# Antibody Fv against a COG4315 family predicted lipoprotein from *Pseudomonas*

Target sequence (possibly one domain of the protein): MRLLPYLALLSLCSLSACGSAMAPATSAQTDKGPVLVDGKGMTLYTFERDKNGQSLCNGNCLQKWPALLAPDGAQPHGDWTVITRRDGALQWAYKGQPLYTWYQDSKPGETTGDNEGDVWHLARP

Starting design, VH and VL: VH: QVQLQQWGAGLLKPSETLSLTCGVYGESLGGKVWSWVRQPPGKRLEWIGEINYKKITIYHPSLKSRVTISLDMSKNQFSLNLTSVTAADTAVYFCARHDKPLGWAADPWGQGTLVTVSS VL: DIQMTQSPSFVSASVGDRVTITCRASQGIGRSLAWYQQKPGKAPKLVIYAGSKLHSGVPSRFSGSGSGTEFTLTISSLQPEDFATYYCQHNYDDISFGQGTKLEIK

Folding the sequences together gives this model.
């Protein structure tokens, strides 16, 4: 058994493995401070009525506040968990709070959903 | 002093398309949400849908397949099209403005248009 | 879907009376509730927004209270011009109207 084959395998492992687990959201700075954003850079929000890791935003609520969908087979990791919505779709939750976008935000950096109806809040890292 | 005024045909036959227009006077369409609401005779008000100045639309699920709300910035107008009408679509139709400082409540409203679909 | 239920459906009252109308939401709606007054043949007029805020130009005898699932509209001293049908509306994420409360003179 040669040390060179092990070093080569470890090098390939370290290069490929480090970038494979991407968070469903990242942090971005806004005029209201740091927020979580989706893969398109759109601001994410939490819904105060969501309780015990369950989403209560359904129907017309979803048309205004699209859920941050998780792909089939998504696994929880760290502060990220996956909930099953009433319609069977999977949604990401951060620190137990399901995440959404706001339909009136049209570009990255907009935070116009903050404090909507006093029950919608910016998702903070 | 914002005023909303509505117009369009008030008598339709089954399967026709309802088409109403709401003109907005005294302000531009920007920064607001514009809705259509209807009231069947003797019944409660029913929200149909809305459009914002970015032309993003939201519709009541029961009407989504038949409804189109459109916005014309150059004419300062928005419109309602409801296809394949039946007698169940007979109602007074209202347009309305929603503004964030009013908690998105509707104010003002258009004058209303009675639409009758013959049986 | 959020359903709005008003009670009573009908009120008969005299000028000067205190009248209270109740609106119940099937789910919590925070303070996202408006009250409208509608007279026959007319468009609704906004009375109360955000549960309790009085709309500009509405007399101070009108007040709104509540949050969550239970809301009230109160007219502290009924005037002749207050006889109308009153509607509550959840006006935010799942928009729906109550069935109305008709207020008539006794």
């Amino acid at each position: 058994m040669r040390l060179l084959p092990y070093l080569a395998l470890l090098s390939l492992c370290s290069l490929s493995a480090c970038g494979s687990a991407m968070a469903p959201a990242t942090s971005a700075q806004t005029d209201k401070g740091p927020v979580l954003v989706d893969g398109k850079g759109m601001t994410l929000y939490t819904f105060e009525r969501d309780k015990n890791g369950q989403s209560l935003c359904n129907g017309n609520c979803l048309q205004k506040w699209p859920a941050l969908l998780a792909p089939d087979g998504a696994q929880p990791h760290g502060d990220w968990t996956v909930i099953t919505r009433r319609d069977g779709a999977l949604q990401w939750a951060y620190k137990g709070q399901p995440l959404y976008t706001w339909y009136q935000d049209s570009k990255p950096g907009e935070t116009t959903g903050d404090n909507e109806g006093d029950v919608w809040h910016l998702a903070r890292p | 002093q914002v005023q909303l005024q509505q117009w369009g045909a008030g008598l339709l036959k089954p399967s026709e398309t309802l088409s109403l227009t709401c003109g907005v006077y005294g302000e531009s369409l920007g920064g607001k949400v514009w809705s259509w609401v209807r009231q069947p005779p003797g019944k409660r008000l029913e929200w149909i849908g809305e459009i914002n100045y970015k032309k993003i639309t939201i519709y009541h699920p029961s009407l989504k397949s038949r409804v189109t709300i459109s916005l014309d910035m150059s004419k300062n107008q928005f419109s309602l099209n409801l296809t394949s009408v039946t007698a169940a679509d007979t109602a007074v139709y209202f347009c309305a403005r929603h503004d964030k400082p009013l908690g998105w409540a509707a104010d003002p409203w258009g004058q209303g248009t009675l639409v009758t679909v013959s049986s | 879907d959020i359903q709005m239920t008003q009670s009573p459906s009908f009120v008969s009252a005299s000028v000067g009376d205190r009248v209270t109308i109740t609106c119940r939401a099937s789910q919590g709606i925070g303070r996202s509730l408006a009250w409208y007054q509608q007279k026959p043949g007319k468009a609704p007029k906004l009375v109360i927004y955000a549960g309790s805020k009085l709309h500009s130009g509405v007399p101070s005898r009108f007040s709104g209270s509540g949050s969550g699932t239970e809301f009230t509209l109160t007219i502290s001293s009924l005037q002749p011009e207050d006889f109308a049908t009153y509607y509550c509306q959840h006006n935010y994420d799942d928009i729906s109207f109550g069935q109305g409360t008709k207020l008539e003179i006794k």

The prefixes H: and L: mark the antibody's heavy and light chains; target residues carry no prefix. Numbering runs sequentially along each chain, so it does not follow an antibody scheme.

Every structure here is a model, and every effect on binding is a prediction scored from such models, not a measurement.

## The site

The antibody covers a polar, mixed-charge patch. Asn60, Cys61, Gln63 and Lys64 lie in a helix, Phe47 and Trp120 in strands, and Arg49, Tyr103 to Ser106, Thr112 and Glu116 to Val119 in loops. Basic Arg49 and Lys64 sit near acidic Glu116 and Asp118, with aromatic surface between the charged groups.

In the starting model, the heavy chain's CDR-H2 covers the helix and the 103–106 loop. H:Glu50 forms a salt bridge with Lys64, and H:Lys54 reaches Gln104, Ser106 and Glu110. In CDR-H3, H:Lys100 pairs with Glu116. The light chain covers the other side: L:Arg31 forms a salt bridge with Asp118, and L:Asp93 forms one with Arg49.

Each step below is compared with the incumbent, the best design so far.

## 1. H:E50Y, H:W104H and L:Y92R

Together, these three substitutions greatly reduce predicted binding, and the starting design remains the incumbent. In that design, H:Glu50 in CDR-H2 has its salt bridge with Lys64 and a hydrogen bond to Tyr103. H:Trp104 in CDR-H3 hydrogen-bonds to Glu116 and lies against it. L:Tyr92 in CDR-L3 also contacts Glu116, while its backbone hydrogen-bonds to Lys64. The new model is too uncertain for its contacts to be read, so the loss cannot be assigned to any one substitution.

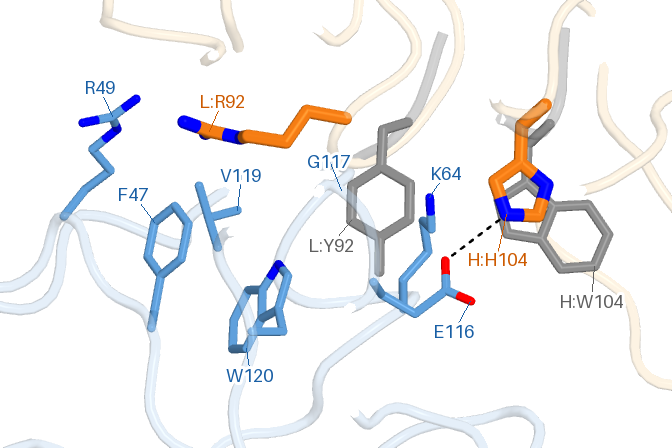
Close-up of L:Y92R and H:W104H near Lys64, Glu116 and Trp120, with the old side chains in gray, the new ones in orange and target residues in blue. Here and below, any dashes link polar atoms that lie close in one sampled model; the text follows the consensus of the predictions, so the two can differ.

## 2. L:Y92R

Made alone, this substitution leaves predicted binding about unchanged, and the incumbent stays. L:Arg92 keeps the backbone hydrogen bond to Lys64 and the contact with Glu116, then adds a salt bridge with Glu116 and packing against Gly117. The opposite charges are well matched, yet the extra contacts bring no clear predicted gain. Perhaps the charge pair merely compensates for the lost aromatic ring.

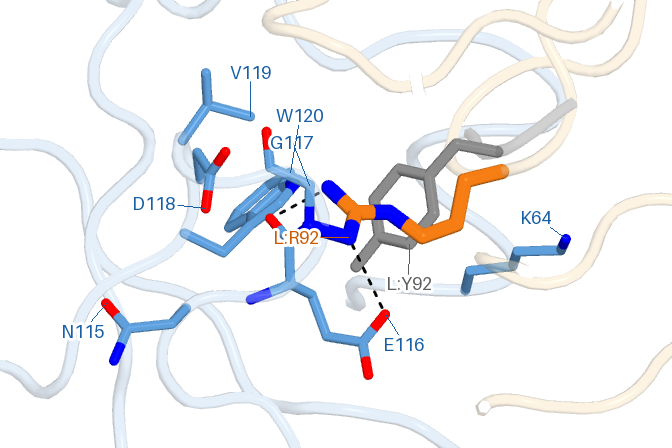
Close-up of L:Y92R with Lys64, Glu116, Gly117 and nearby target residues.

## 3. L:D93H

With histidine at this CDR-L3 position, the modelled interface improves, and L:D93H is carried forward. L:Asp93 has a salt bridge with Arg49, a backbone-to-backbone hydrogen bond with Cys61 and packing against Cys61. L:His93 gives up both polar links and packs on Phe47 and Cys61 instead. An aromatic, still partly polar side chain probably suits Phe47 better than a carboxylate does, though a simple tally of contacts would not have foretold the result.

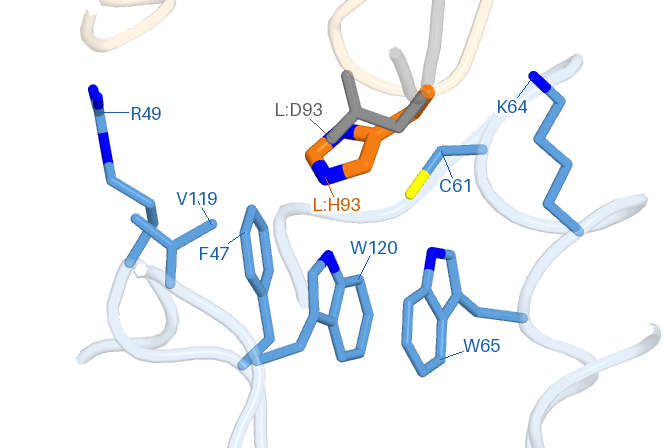
Close-up of L:D93H with Phe47, Arg49, Cys61 and Trp120.

## 4. L:H93L

The leucine variant scores below the incumbent, so L:His93 is kept. L:Leu93 still packs on Phe47 and Cys61 and even adds Trp120. Nearby, L:Tyr92 gains contact with Gly117 and Trp120 but loses Phe47. Greasy contact alone therefore does not seem to be enough here; leucine lacks histidine's aromatic ring and its polar atoms, which may be what is missed.

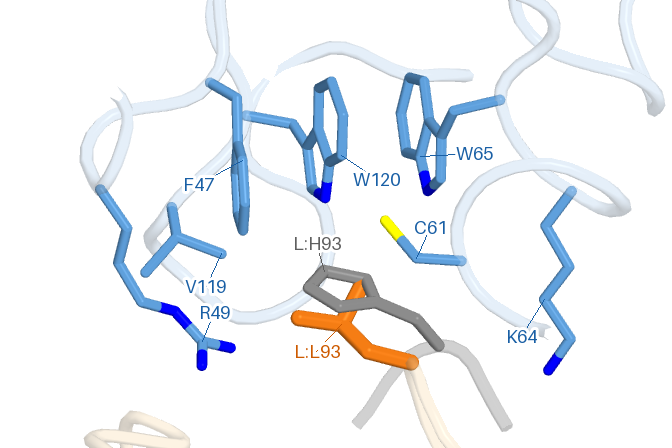
Close-up of L:H93L with Phe47, Cys61, Lys64 and Trp120.

## 5. H:Y53F

Predicted affinity is essentially unchanged, and the incumbent stays. H:Tyr53 in CDR-H2 has no steady contact with the target, and H:Phe53 only grazes Gln104. The substitution removes one hydroxyl group, which appears to do little at this spot.

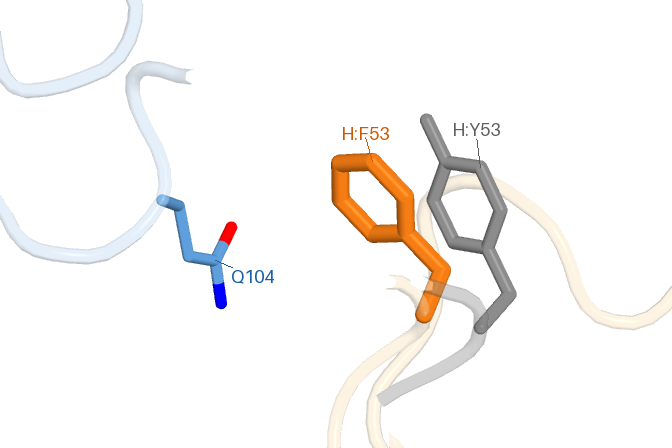
Close-up of H:Y53F beside Gln104.

## 6. H:Y53F, H:I58V and L:Y92F

This combination improves predicted binding, and all three substitutions enter the incumbent. H:Phe53 again makes only a passing contact with Gln104. In CDR-H2, H:Ile58 packs on Gln63, Lys64 and Tyr103, whereas the smaller H:Val58 packs on Asn60 and Lys64. L:Phe92 keeps its predecessor's packing on Phe47 and Val119 without the hydroxyl. H:Lys54 also shifts, trading hydrogen bonds to the backbone of Gln104 and to Ser106 for bonds to the backbones of Tyr103 and Asp105.

Since H:Y53F alone is about neutral in step 5, the gain probably depends on H:I58V, L:Y92F or the combination. The step cannot say which.

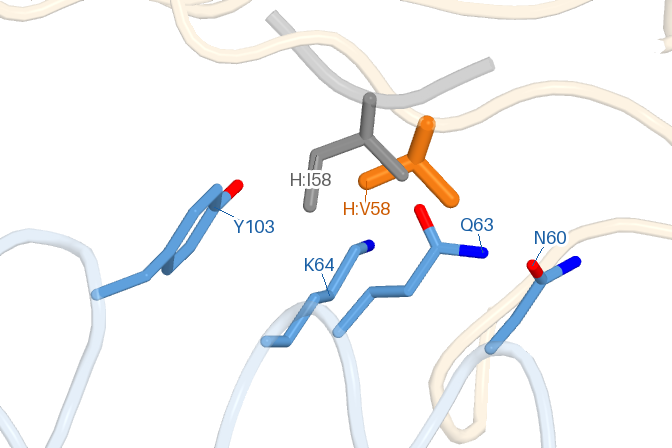
Close-up of H:I58V with Asn60, Gln63, Lys64 and Tyr103.

## 7. L:G30T

The threonine variant scores above the incumbent and replaces it. L:Gly30 in CDR-L1 has no side chain and only grazes Arg49. L:Thr30 hydrogen-bonds to the backbone of Gly117 and packs on Asp118. Two contacts disappear elsewhere: H:Lys54 with Ser106, and L:Phe92 with Phe47. The likely benefit is a small polar side chain where there was none.

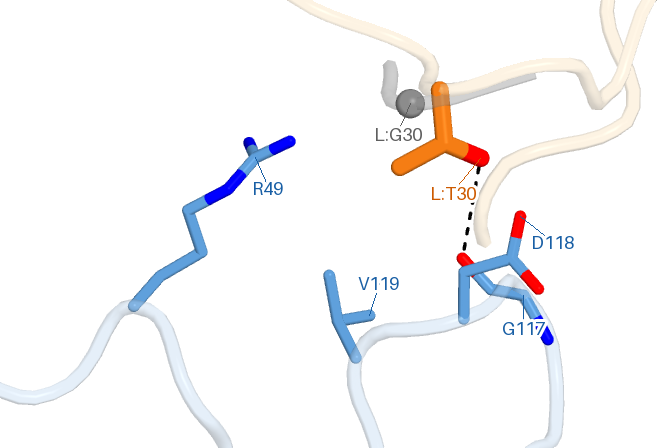
Close-up of L:G30T with Arg49, Gly117 and Asp118.

## 8. H:K54V, L:G28W and L:S32F

The modelled interface deteriorates sharply, and none of the three substitutions is kept. H:Val54 packs on Ser106 but loses lysine's hydrogen bonds to the backbones of Tyr103 and Asp105. In CDR-L1, L:Trp28 keeps the backbone hydrogen bond to Arg49 and adds packing there, while L:Phe32 packs on Gly117 and Asp118.

Around them, H:Glu50 and H:Asn52 gain hydrogen bonds to Tyr103, but L:Thr30 loses its bond to Gly117 and the H:Tyr59 backbone loses its bond to Asn60. Valine cannot replace lysine's polar contacts, which may contribute to the loss, but the two bulky aromatics are not tested separately.

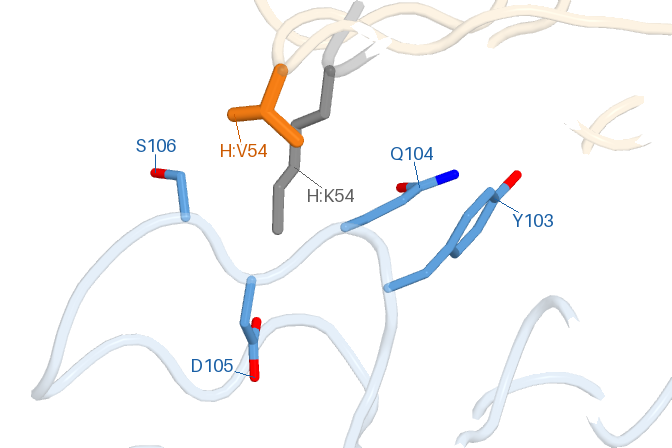
Close-up of H:K54V with Tyr103, Gln104, Asp105 and Ser106.

## 9. L:I95S

Predicted affinity increases, and L:I95S joins the incumbent. Neither L:Ile95 nor L:Ser95, in CDR-L3, has a steady contact with the target. The modelled changes are on the heavy chain: H:Asn52 hydrogen-bonds to Gln104, H:Phe53 packs on Ser106, and the H:Thr57 backbone hydrogen-bonds to Gln63. How a light-chain serine would lead to these is not evident from the contacts, so the gain remains unexplained.

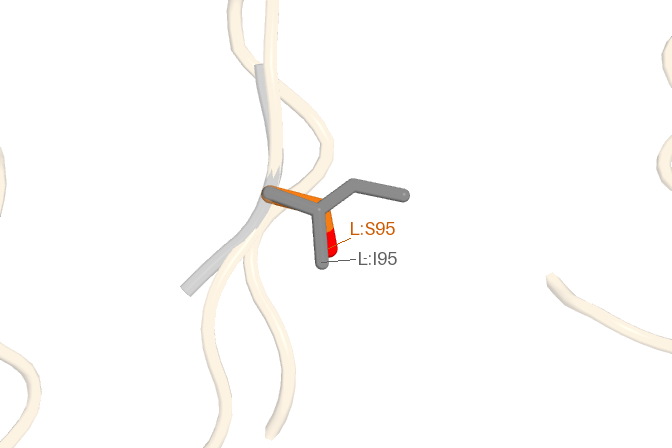
Close-up of L:I95S, with no target residue close enough to be drawn.

## 10. L:D94S

Predicted binding stays level, and the incumbent is retained. L:Asp94 in CDR-L3 hydrogen-bonds to Asn60 and packs on it; L:Ser94 keeps the hydrogen bond but not the packing. H:Trp104 gains packing on Glu116. Both side chains are polar enough to serve Asn60, which may be why the exchange costs little.

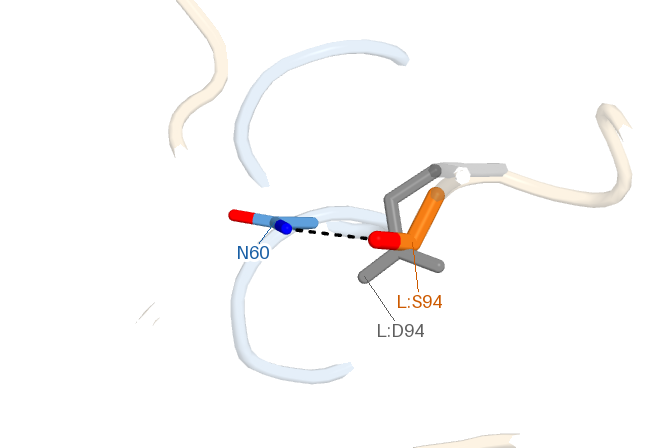
Close-up of L:D94S with Asn60.

## 11. H:W104D

Aspartate here reduces predicted binding, and the incumbent stays. H:Trp104 hydrogen-bonds to Glu116, whereas H:Asp104 places a second negative charge close to it. The three heavy-chain contacts gained in step 9 also vanish. Repulsion between like charges is a plausible cause.

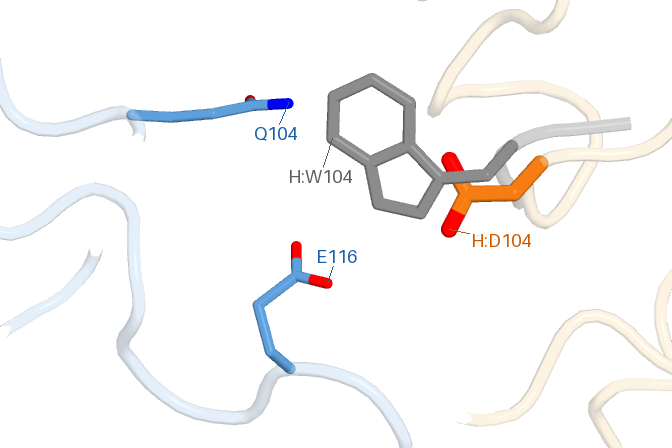
Close-up of H:W104D with Gln104 and Glu116.

## 12. H:V33L, H:K54E and L:R31Y

This set scores far below the incumbent, which is unchanged. H:Leu33 in CDR-H1 makes only slight contacts, much as H:Val33 does. H:Glu54 loses lysine's hydrogen bonds to the backbones of Tyr103 and Asp105. L:Tyr31 packs on Asp118 but gives up arginine's salt bridge with it. The hydrogen bond from H:Asn52 to Gln104 is lost too. Removing two positive charges from an interface with acidic partners probably hurts, although the shares of the three substitutions cannot be separated.

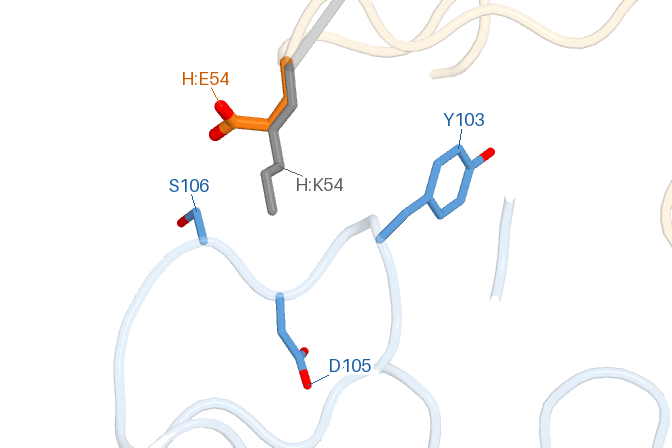
Close-up of H:K54E with Tyr103, Asp105 and Ser106.

## 13. H:E50D

Predicted binding is about the same, and the incumbent stays. H:Glu50 has a salt bridge with Lys64; the shorter H:Asp50 only grazes Lys64 and Tyr103. The negative charge remains, which may soften the loss of that contact.

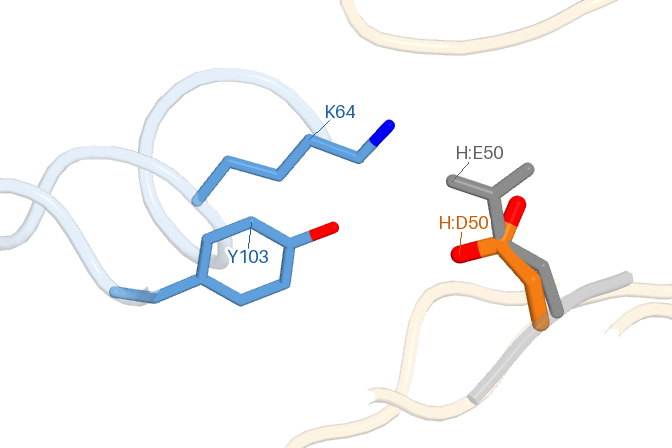
Close-up of H:E50D with Lys64 and Tyr103.

## 14. H:Y59R

This substitution also leaves the predicted score roughly where it was, so the incumbent is retained. The residue's hydrogen bond to Asn60 comes from its backbone and survives the change, although the H:Thr57 backbone loses its bond to Gln63. The side chain itself seems to matter little.

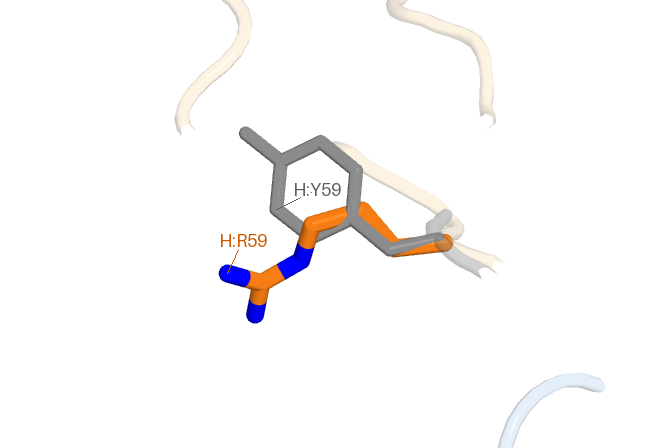
Close-up of H:Y59R, with no target residue close enough to be drawn.

## The resulting design

The best design carries H:Y53F, H:I58V, L:G30T, L:Y92F, L:D93H and L:I95S. Its predicted binding is far better than the starting design's, and its modelled interface is confident.

Final design, VH and VL: VH: QVQLQQWGAGLLKPSETLSLTCGVYGESLGGKVWSWVRQPPGKRLEWIGEINFKKITVYHPSLKSRVTISLDMSKNQFSLNLTSVTAADTAVYFCARHDKPLGWAADPWGQGTLVTVSS VL: DIQMTQSPSFVSASVGDRVTITCRASQGITRSLAWYQQKPGKAPKLVIYAGSKLHSGVPSRFSGSGSGTEFTLTISSLQPEDFATYYCQHNFHDSSFGQGTKLEIK

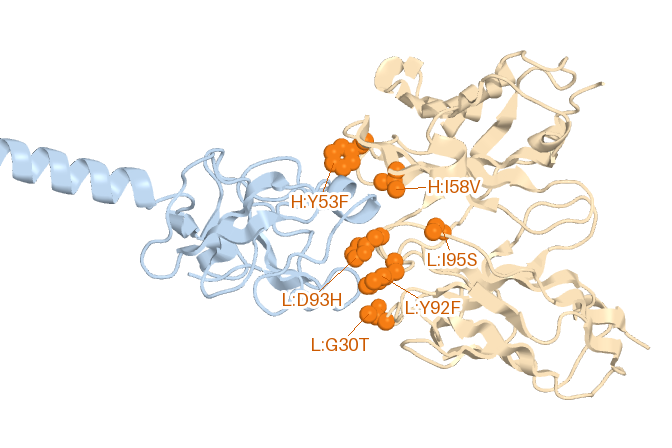
The whole final complex, with the target in pale blue, the binder in pale orange and the side chains that differ from the start as orange spheres.

## What this target wants from a binder

The predictions favor a polar, charge-matched interface with a few well-placed rings. Facing the 103–106 loop, position H:54 appears to want lysine, which hydrogen-bonds to the loop's backbone. Both sets that replace it score far lower, though each contains other substitutions. L:Arg31 opposite Asp118 is worth keeping for similar reasons, with the same doubt. H:Lys100, paired with Glu116, is never varied.

At L:93, histidine beside Phe47, Cys61 and Trp120 is favored over both aspartate and leucine. At L:30, a small polar threonine serves Gly117 and Asp118 better than glycine. At H:104, tryptophan is preferred to aspartate, and a negative charge near Glu116 is best avoided.

Other positions are more forgiving. H:50 tolerates glutamate or aspartate, L:94 aspartate or serine, and H:59 tyrosine or arginine. L:92 accepts arginine in place of tyrosine, while phenylalanine there is supported only as part of a combination, as is valine at H:58. Serine at L:95 is favored without a clear reason, a reminder that visible contacts do not account for every predicted gain.